# Fitting a minibinder to a helical face of a DUF5082 protein

How do you cover a greasy surface without stranding the charges scattered across it? That is the problem posed by this site on a DUF5082 domain-containing protein from Pseudobutyrivibrio, where mostly helical segments display leucine, valine and tyrosine among aspartate, lysine and arginine. Every structure and outcome here is computed rather than measured.

The target: MSQADIEAARAEAAERARREAEEAERRRQARIRELRSQLSGVESRISHFEGVLKHLTDARTSMNNLKNRLNADVDTPVISYDLHGASDWEGTNALNGVVALANIKNSRSAYDSDVDKLISDIGRGVDKANSILQDLYRQRNNILSELRSLGA

Our starting binder, 69 residues with two main helices: MSDELAAILATAGGVKEHFEPFKSAFAELIKAKSKSDDDSDAPGKEAKKLLDDLQDLWKEFAKVAGLED

This is the structural model for those sequences.
Amino acid sequence: MSQADIEAARAEAAERARREAEEAERRRQARIRELRSQLSGVESRISHFEGVLKHLTDARTSMNNLKNRLNADVDTPVISYDLHGASDWEGTNALNGVVALANIKNSRSAYDSDVDKLISDIGRGVDKANSILQDLYRQRNNILSELRSLGA
Amino acid sequence: MSDELAAILATAGGVKEHFEPFKSAFAELIKAKSKSDDDSDAPGKEAKKLLDDLQDLWKEFAKVAGLED
Repeated sequence: MSQADIEAARAEAAERARREAEEAERRRQARIRELRSQLSGVESRISHFEGVLKHLTDARTSMNNLKNRLNADVDTPVISYDLHGASDWEGTNALNGVVALANIKNSRSAYDSDVDKLISDIGRGVDKANSILQDLYRQRNNILSELRSLGA
Repeated sequence: MSDELAAILATAGGVKEHFEPFKSAFAELIKAKSKSDDDSDAPGKEAKKLLDDLQDLWKEFAKVAGLED
């Protein structure tokens, strides 16, 4: 093998190496653009579900406060409100008062059951939103880690 | 997540439907008590105020939870 043949082989290898490096850089830049697009989508979804989580958490707090106010401020004064014994309220007014109190107790029980169910359903929504957010946070961390590995 | 939000909306509709009979029962108690000779500081007056506050809380909850029509 002549010296000229060795130098020609080296020149061809150097050219292939340069072209391969240029293509690798193009692929690196294309991947960075793709990851930045994915990151933008993930961050938009995070913002959305953090908003949903806040709304559901606030709603649960409001419903619990409503339930507590009903228990503390309405049940005791109304239920313990003595119609002054049935004998003091004889006649139509006493009967109407007894019927009205019974209706309050029944309606309160049905309303309270539905409030408890609503609080429970909101709790399931909170758990789901948290699960979605944890997955989105992991996705964001993975995207950011790959961007760092690519020098971005 | 849409299944969970749909369940919340349906259950909130049930709460709304049961709120009106509850409110009506309080109105009947207040009416029955106010026919007595002594109603100035009655618990019915406090119950009415709490019912008004309940309606305000319900409106705020419906707005926050996306239940407002």

Each mutant is built on the running best and compared with it. Target residues are always called out as such, and all others belong to the binder.

## E4A and H18Q

On the first helix, E4 rests against target G125 and K128, while H18 touches target A110 and Y111 and hydrogen-bonds to D114. Do E4A and H18Q leave predicted binding unchanged?

No, it goes down. The mutant has no reliable pose, so losing the histidine's bond or the glutamate's charge is only a possible cause.

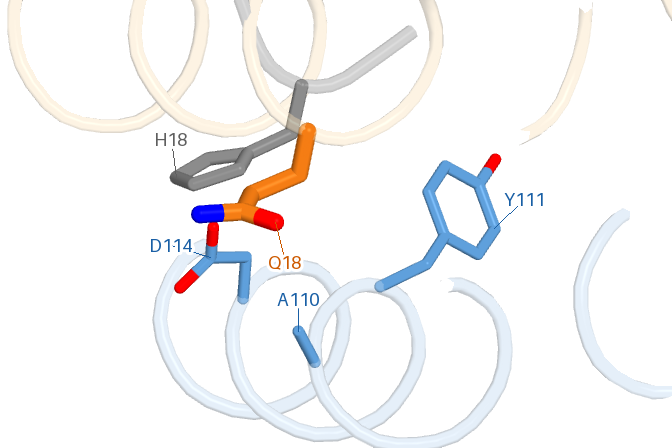
H18Q beside target A110, Y111 and D114, with the old side chain gray, the new one orange and target residues blue. Dashes in these pictures mark polar contacts in a single prediction; a bond that most other predictions lack is treated as absent in the text.

## V15M and E28D

V15 sits against target Y111, D114, V115 and L118, and E28 grazes target A100. Is the V15M, E28D mutant a stronger predicted binder than the running best?

Yes, stronger, and both substitutions carry forward. M15 keeps those neighbors except target V115, D28 remains peripheral, and L67 gains target H55. Flexible methionine may suit this largely nonpolar patch, though neither substitution is tested alone.

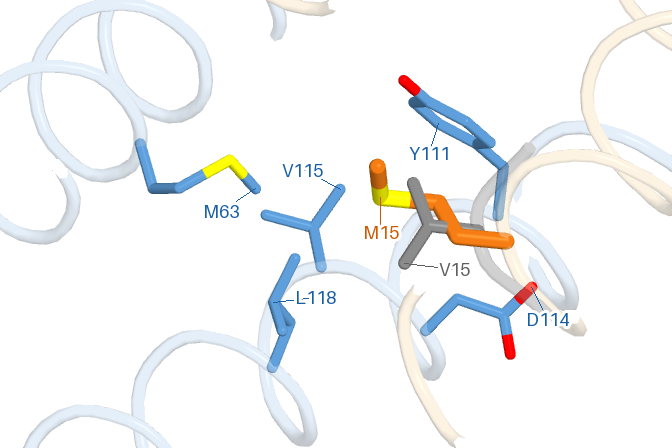
V15M with target M63, Y111, D114, V115 and L118.

## T11W and A32N

T11 hydrogen-bonds to target K117 and D121 and touches L118, while A32 meets target N96. Do T11W and A32N leave predicted affinity intact?

No, it drops sharply, and no dependable pose emerges. Tryptophan probably cannot reproduce the bonds of a small hydroxyl side chain, and asparagine may add crowding.

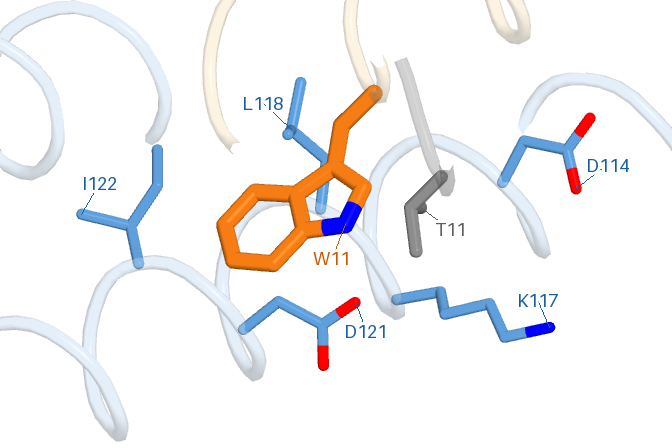
T11W with target D114, K117, L118, D121 and I122.

## A25L and L29I

A25 lies against target N103 and I104, and L29 against target A100 and I104. Would you estimate that A25L with L29I improves, impairs or maintains binding?

It likely impairs it severely, leaving the modelled placement uncertain. Leucine may need more room than alanine's spot allows, and isoleucine moves a branch closer to the backbone.

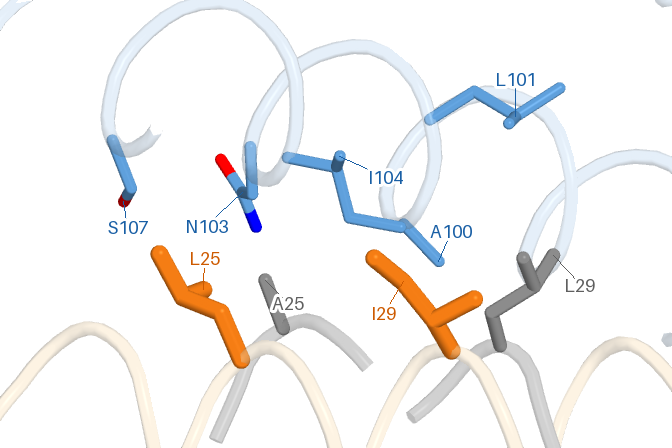
A25L and L29I, laid onto the earlier pose, with target A100, L101, N103, I104 and S107.

## I8L and A32V

I8 contacts target D121 and I122, and A32 again starts against target N96. What is the verdict on I8L with A32V?

Strongly detrimental, by prediction, with no trustworthy pose. Both mutants that enlarge A32 fare badly, suggesting limited space, but the reshaped residue 8 could equally be responsible here.

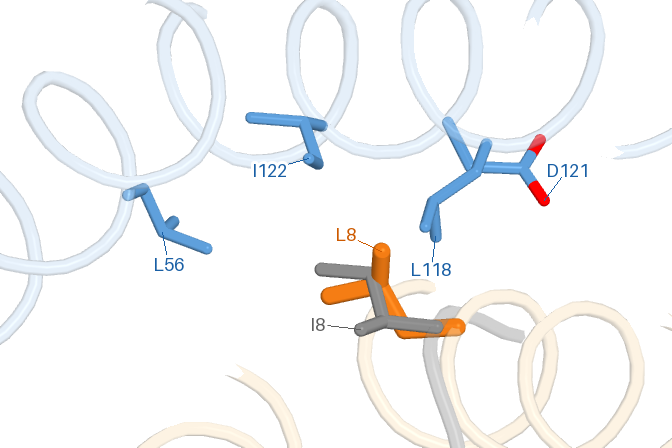
I8L with target L56, L118, D121 and I122.

## A7V and D69Y

A7 only brushes target D121, and the terminal D69 brushes target H48. Do A7V and D69Y leave computed binding unchanged?

No, it goes down. V7 now leans on target D121 and L5 gains target L56, but Y69 finds no lasting partner and L67 leaves target H55. Valine offers a carboxylate no hydrogen bond, so the added contact may be worth little.

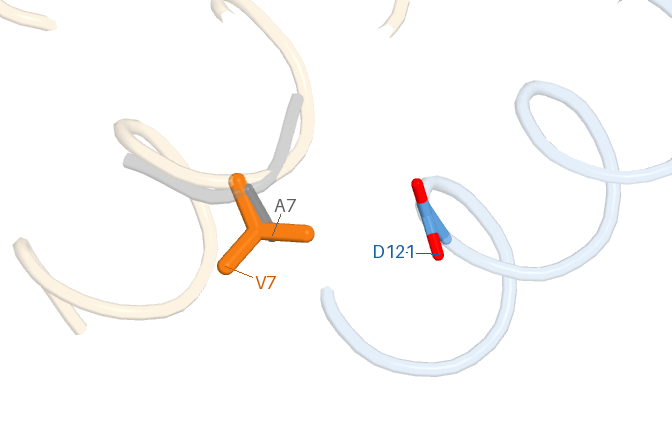
A7V beside target D121.

## S36G and L50E

S36, in the connecting loop, skims target W89, and L50, on the second helix, touches target L70. Is the S36G, L50E mutant predicted to bind more strongly than the running best?

No, more weakly. G36 has no persistent contact, E50 lies against target V78, and L67 loses target H55. Placing a charge against valine is plausibly costly, as is a floppier loop.

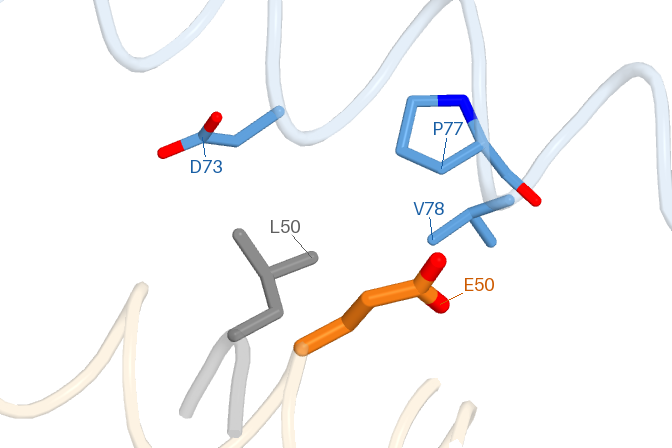
L50E, with the old binder laid onto the new pose, near target D73, P77 and V78.

## F19L and L57V

F19 touches target Y111, while L57 spans target S62, M63 and L66. Do F19L and L57V leave modelled affinity intact?

No, it drops. L19 no longer holds the tyrosine, and V57 keeps only target M63. A32 gains target W89, while L67 loses target H55. Both smaller side chains appear to fall short of surface their predecessors covered.

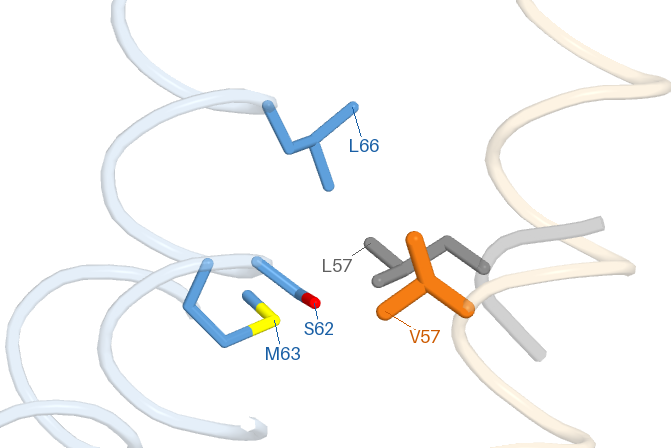
L57V with target S62, M63 and L66.

## L54K and E60L

L54 nestles against target L66 and Y111, whereas E60 has no regular target partner. Do you expect L54K with E60L to improve, impair or maintain binding?

It likely impairs it greatly, and no convincing pose is found. A lysine in that nonpolar spot would have to shed water, which makes it a suspect, though E60L may contribute.

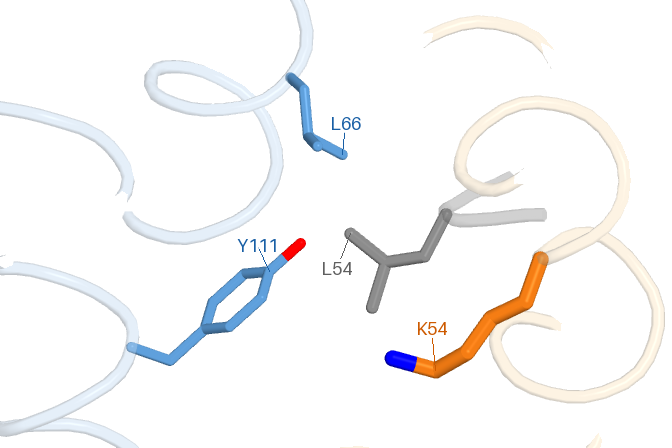
L54K, laid onto the earlier pose, with target L66 and Y111.

## A7T and K33V

A7 lies at the edge of target D121, and K33, ending the first helix, rests on target W89. What is the verdict on A7T with K33V?

Strongly beneficial in the prediction, and both join the running best. T7 contacts target D121, and V33 meets target A86. Backbone hydrogen bonds appear between M15 and target D114 and between P43 and target Y81, and P43 also reaches target G85.

Compact valine may let the binder settle against this target loop, and threonine may suit an aspartate neighbor better than valine did, but the credit cannot be divided. L67 loses target H55 here too, so that contact seems dispensable.

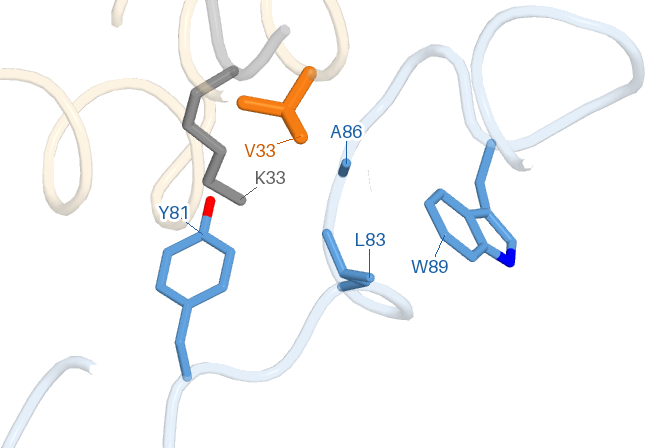
K33V with target Y81, L83, A86 and W89.

## F22L and F26W

F22 covers target S107, R108 and Y111, and F26 covers target V74, V78 and I104. Do F22L and F26W leave predicted binding unchanged?

No, it falls steeply. L22 trades target R108 for I104, and W26 keeps the same partners. Despite gains elsewhere, P43 loses its hold on target Y81, G85 and A86. Resizing these neighboring side chains may shift the binder away from that loop.

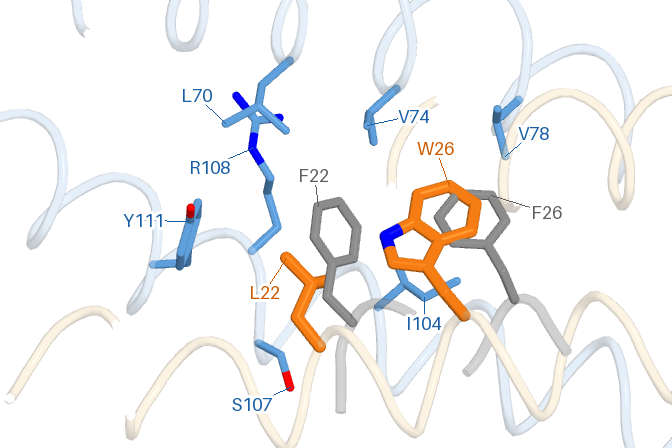
F22L and F26W with target L70, V74, V78, I104, S107, R108 and Y111.

## A25F and E46D

A25 faces target N103 and I104, and E46 lies against target Y81. Is the A25F, E46D mutant a stronger predicted binder than the running best?

No, far weaker, and its pose is unreliable. As with leucine, bulk at position 25 may hold the helices apart, although the shortened residue 46 could also matter.

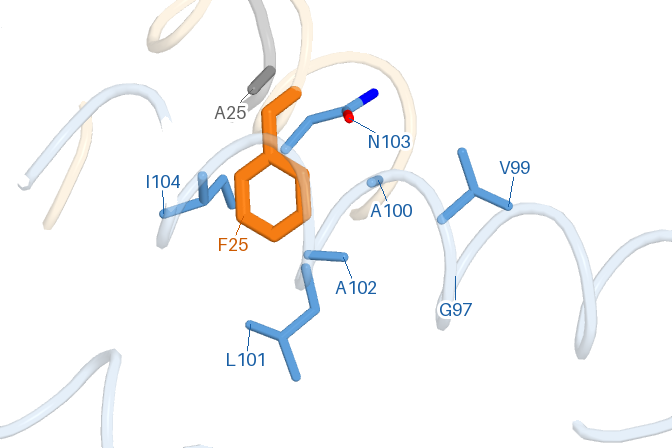
A25F, laid onto the earlier pose, with target G97 and V99 through I104.

## K35D and D56E

K35 makes glancing contact with target D88, and D56 has no consistent partner. Do K35D and D56E leave computed affinity intact?

Yes, it is about the same, and the running best stays. D35 forms a backbone hydrogen bond with target N93, and E56 remains unengaged. V33 swaps target A86 for W89, and P43 loses target G85 and A86. These exchanges at the rim may simply cancel.

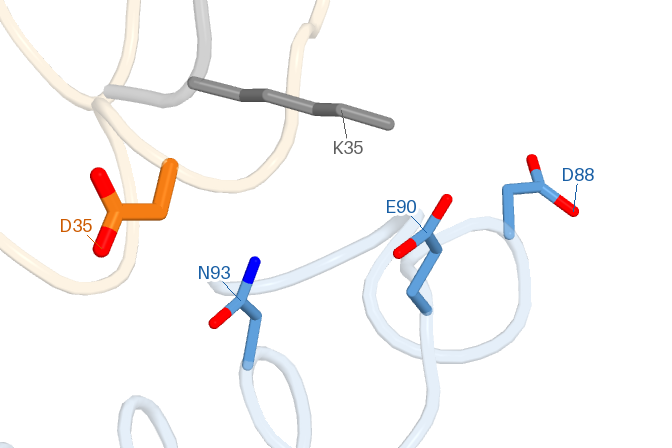
K35D with target D88, E90 and N93.

## H18L and F22I

H18 touches target A110 and hydrogen-bonds to D114, while F22 lies across target S107, R108 and Y111. Would you estimate that H18L with F22I improves, impairs or maintains binding?

It likely impairs it heavily, with no credible pose. Leucine cannot make the histidine's bond, and isoleucine lacks a flat ring. Either loss would fit the earlier results at these positions.

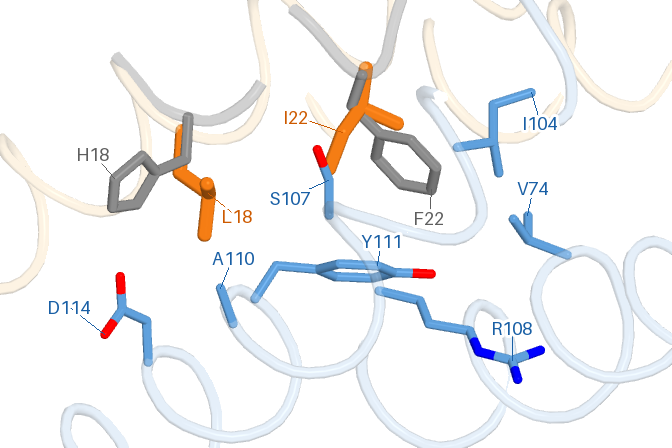
H18L and F22I with target V74, I104, S107, R108, A110, Y111 and D114.

## A47L and F61Y

A47 touches target Y81, and F61 sits among target M63, L66, L70, Y111 and V115. What is the verdict on A47L with F61Y?

Highly detrimental, as modelled. L47 has no stable contact, Y61 keeps only target M63, and M15 loses its backbone bond to target D114. A hydroxyl may be unwelcome in this oily pocket, or the leucine may displace the helix.

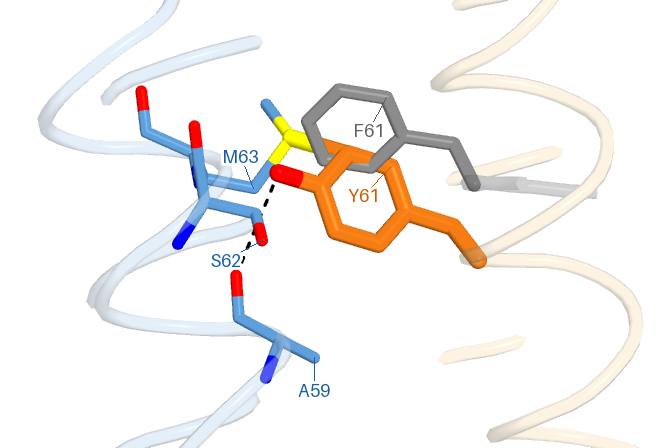
F61Y, with the old binder laid onto the new pose, near target A59, S62 and M63.

## I8V and L57W

I8 meets target D121 and I122, and L57 now lies against target R69 and L70. Do I8V and L57W leave predicted binding unchanged?

No, it goes far down. V8 keeps both partners, while W57 adds target L66, Y111 and V115 and hydrogen-bonds to the L66 backbone. However, M15 loses its bond to target D114, H18 leaves target A110, and E60 leaves target L66. The large ring may disturb the surrounding fit, though the contacts alone do not explain so large a loss.

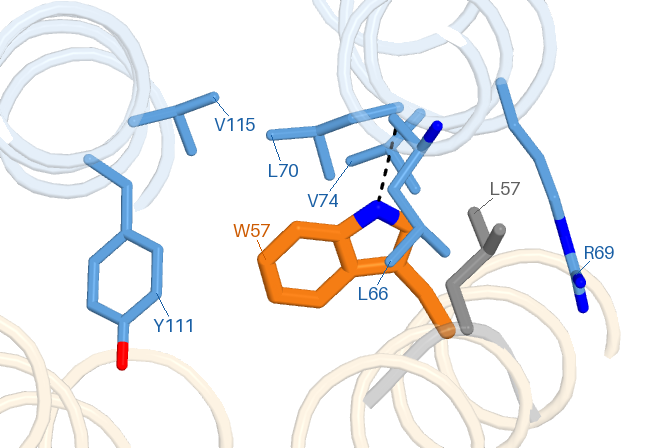
L57W with target L66, R69, L70, V74, Y111 and V115.

## What this target wants

The best design overall carries A7T, V15M, E28D and K33V. It has a confidently modelled interface and is predicted to bind far better than the start.

Its sequence: MSDELATILATAGGMKEHFEPFKSAFADLIKAVSKSDDDSDAPGKEAKKLLDDLQDLWKEFAKVAGLED

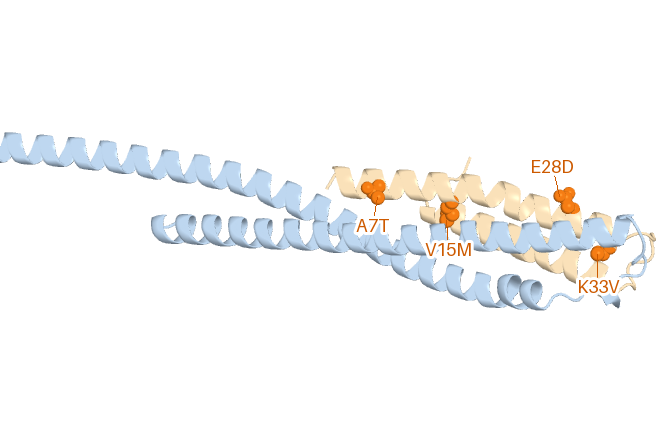
The final complex, with the target pale blue, the binder pale orange and side chains that differ from the start as orange spheres.

Since every substitution comes paired, advice on single positions is inference. The predictions favor a nonpolar core: M15, F19, F22 and F61 around target Y111, F26 and L29 against target I104, I8 against target I122, and leucines at 50, 54 and 57. They favor polar partners for the charges alongside it, with T11 bonding to target K117 and D121, H18 to target D114, and E60 forming a salt bridge with target R69.

They also favor alanine at 25 and 32, and the pairing of T7 with V33, which comes with P43 lying against the target loop at Y81 to A86. They disfavor bulk at 11, 25 and 32, charge at 50 and 54, and resizing the core phenylalanines or L57, even when the new side chain touches more of the target.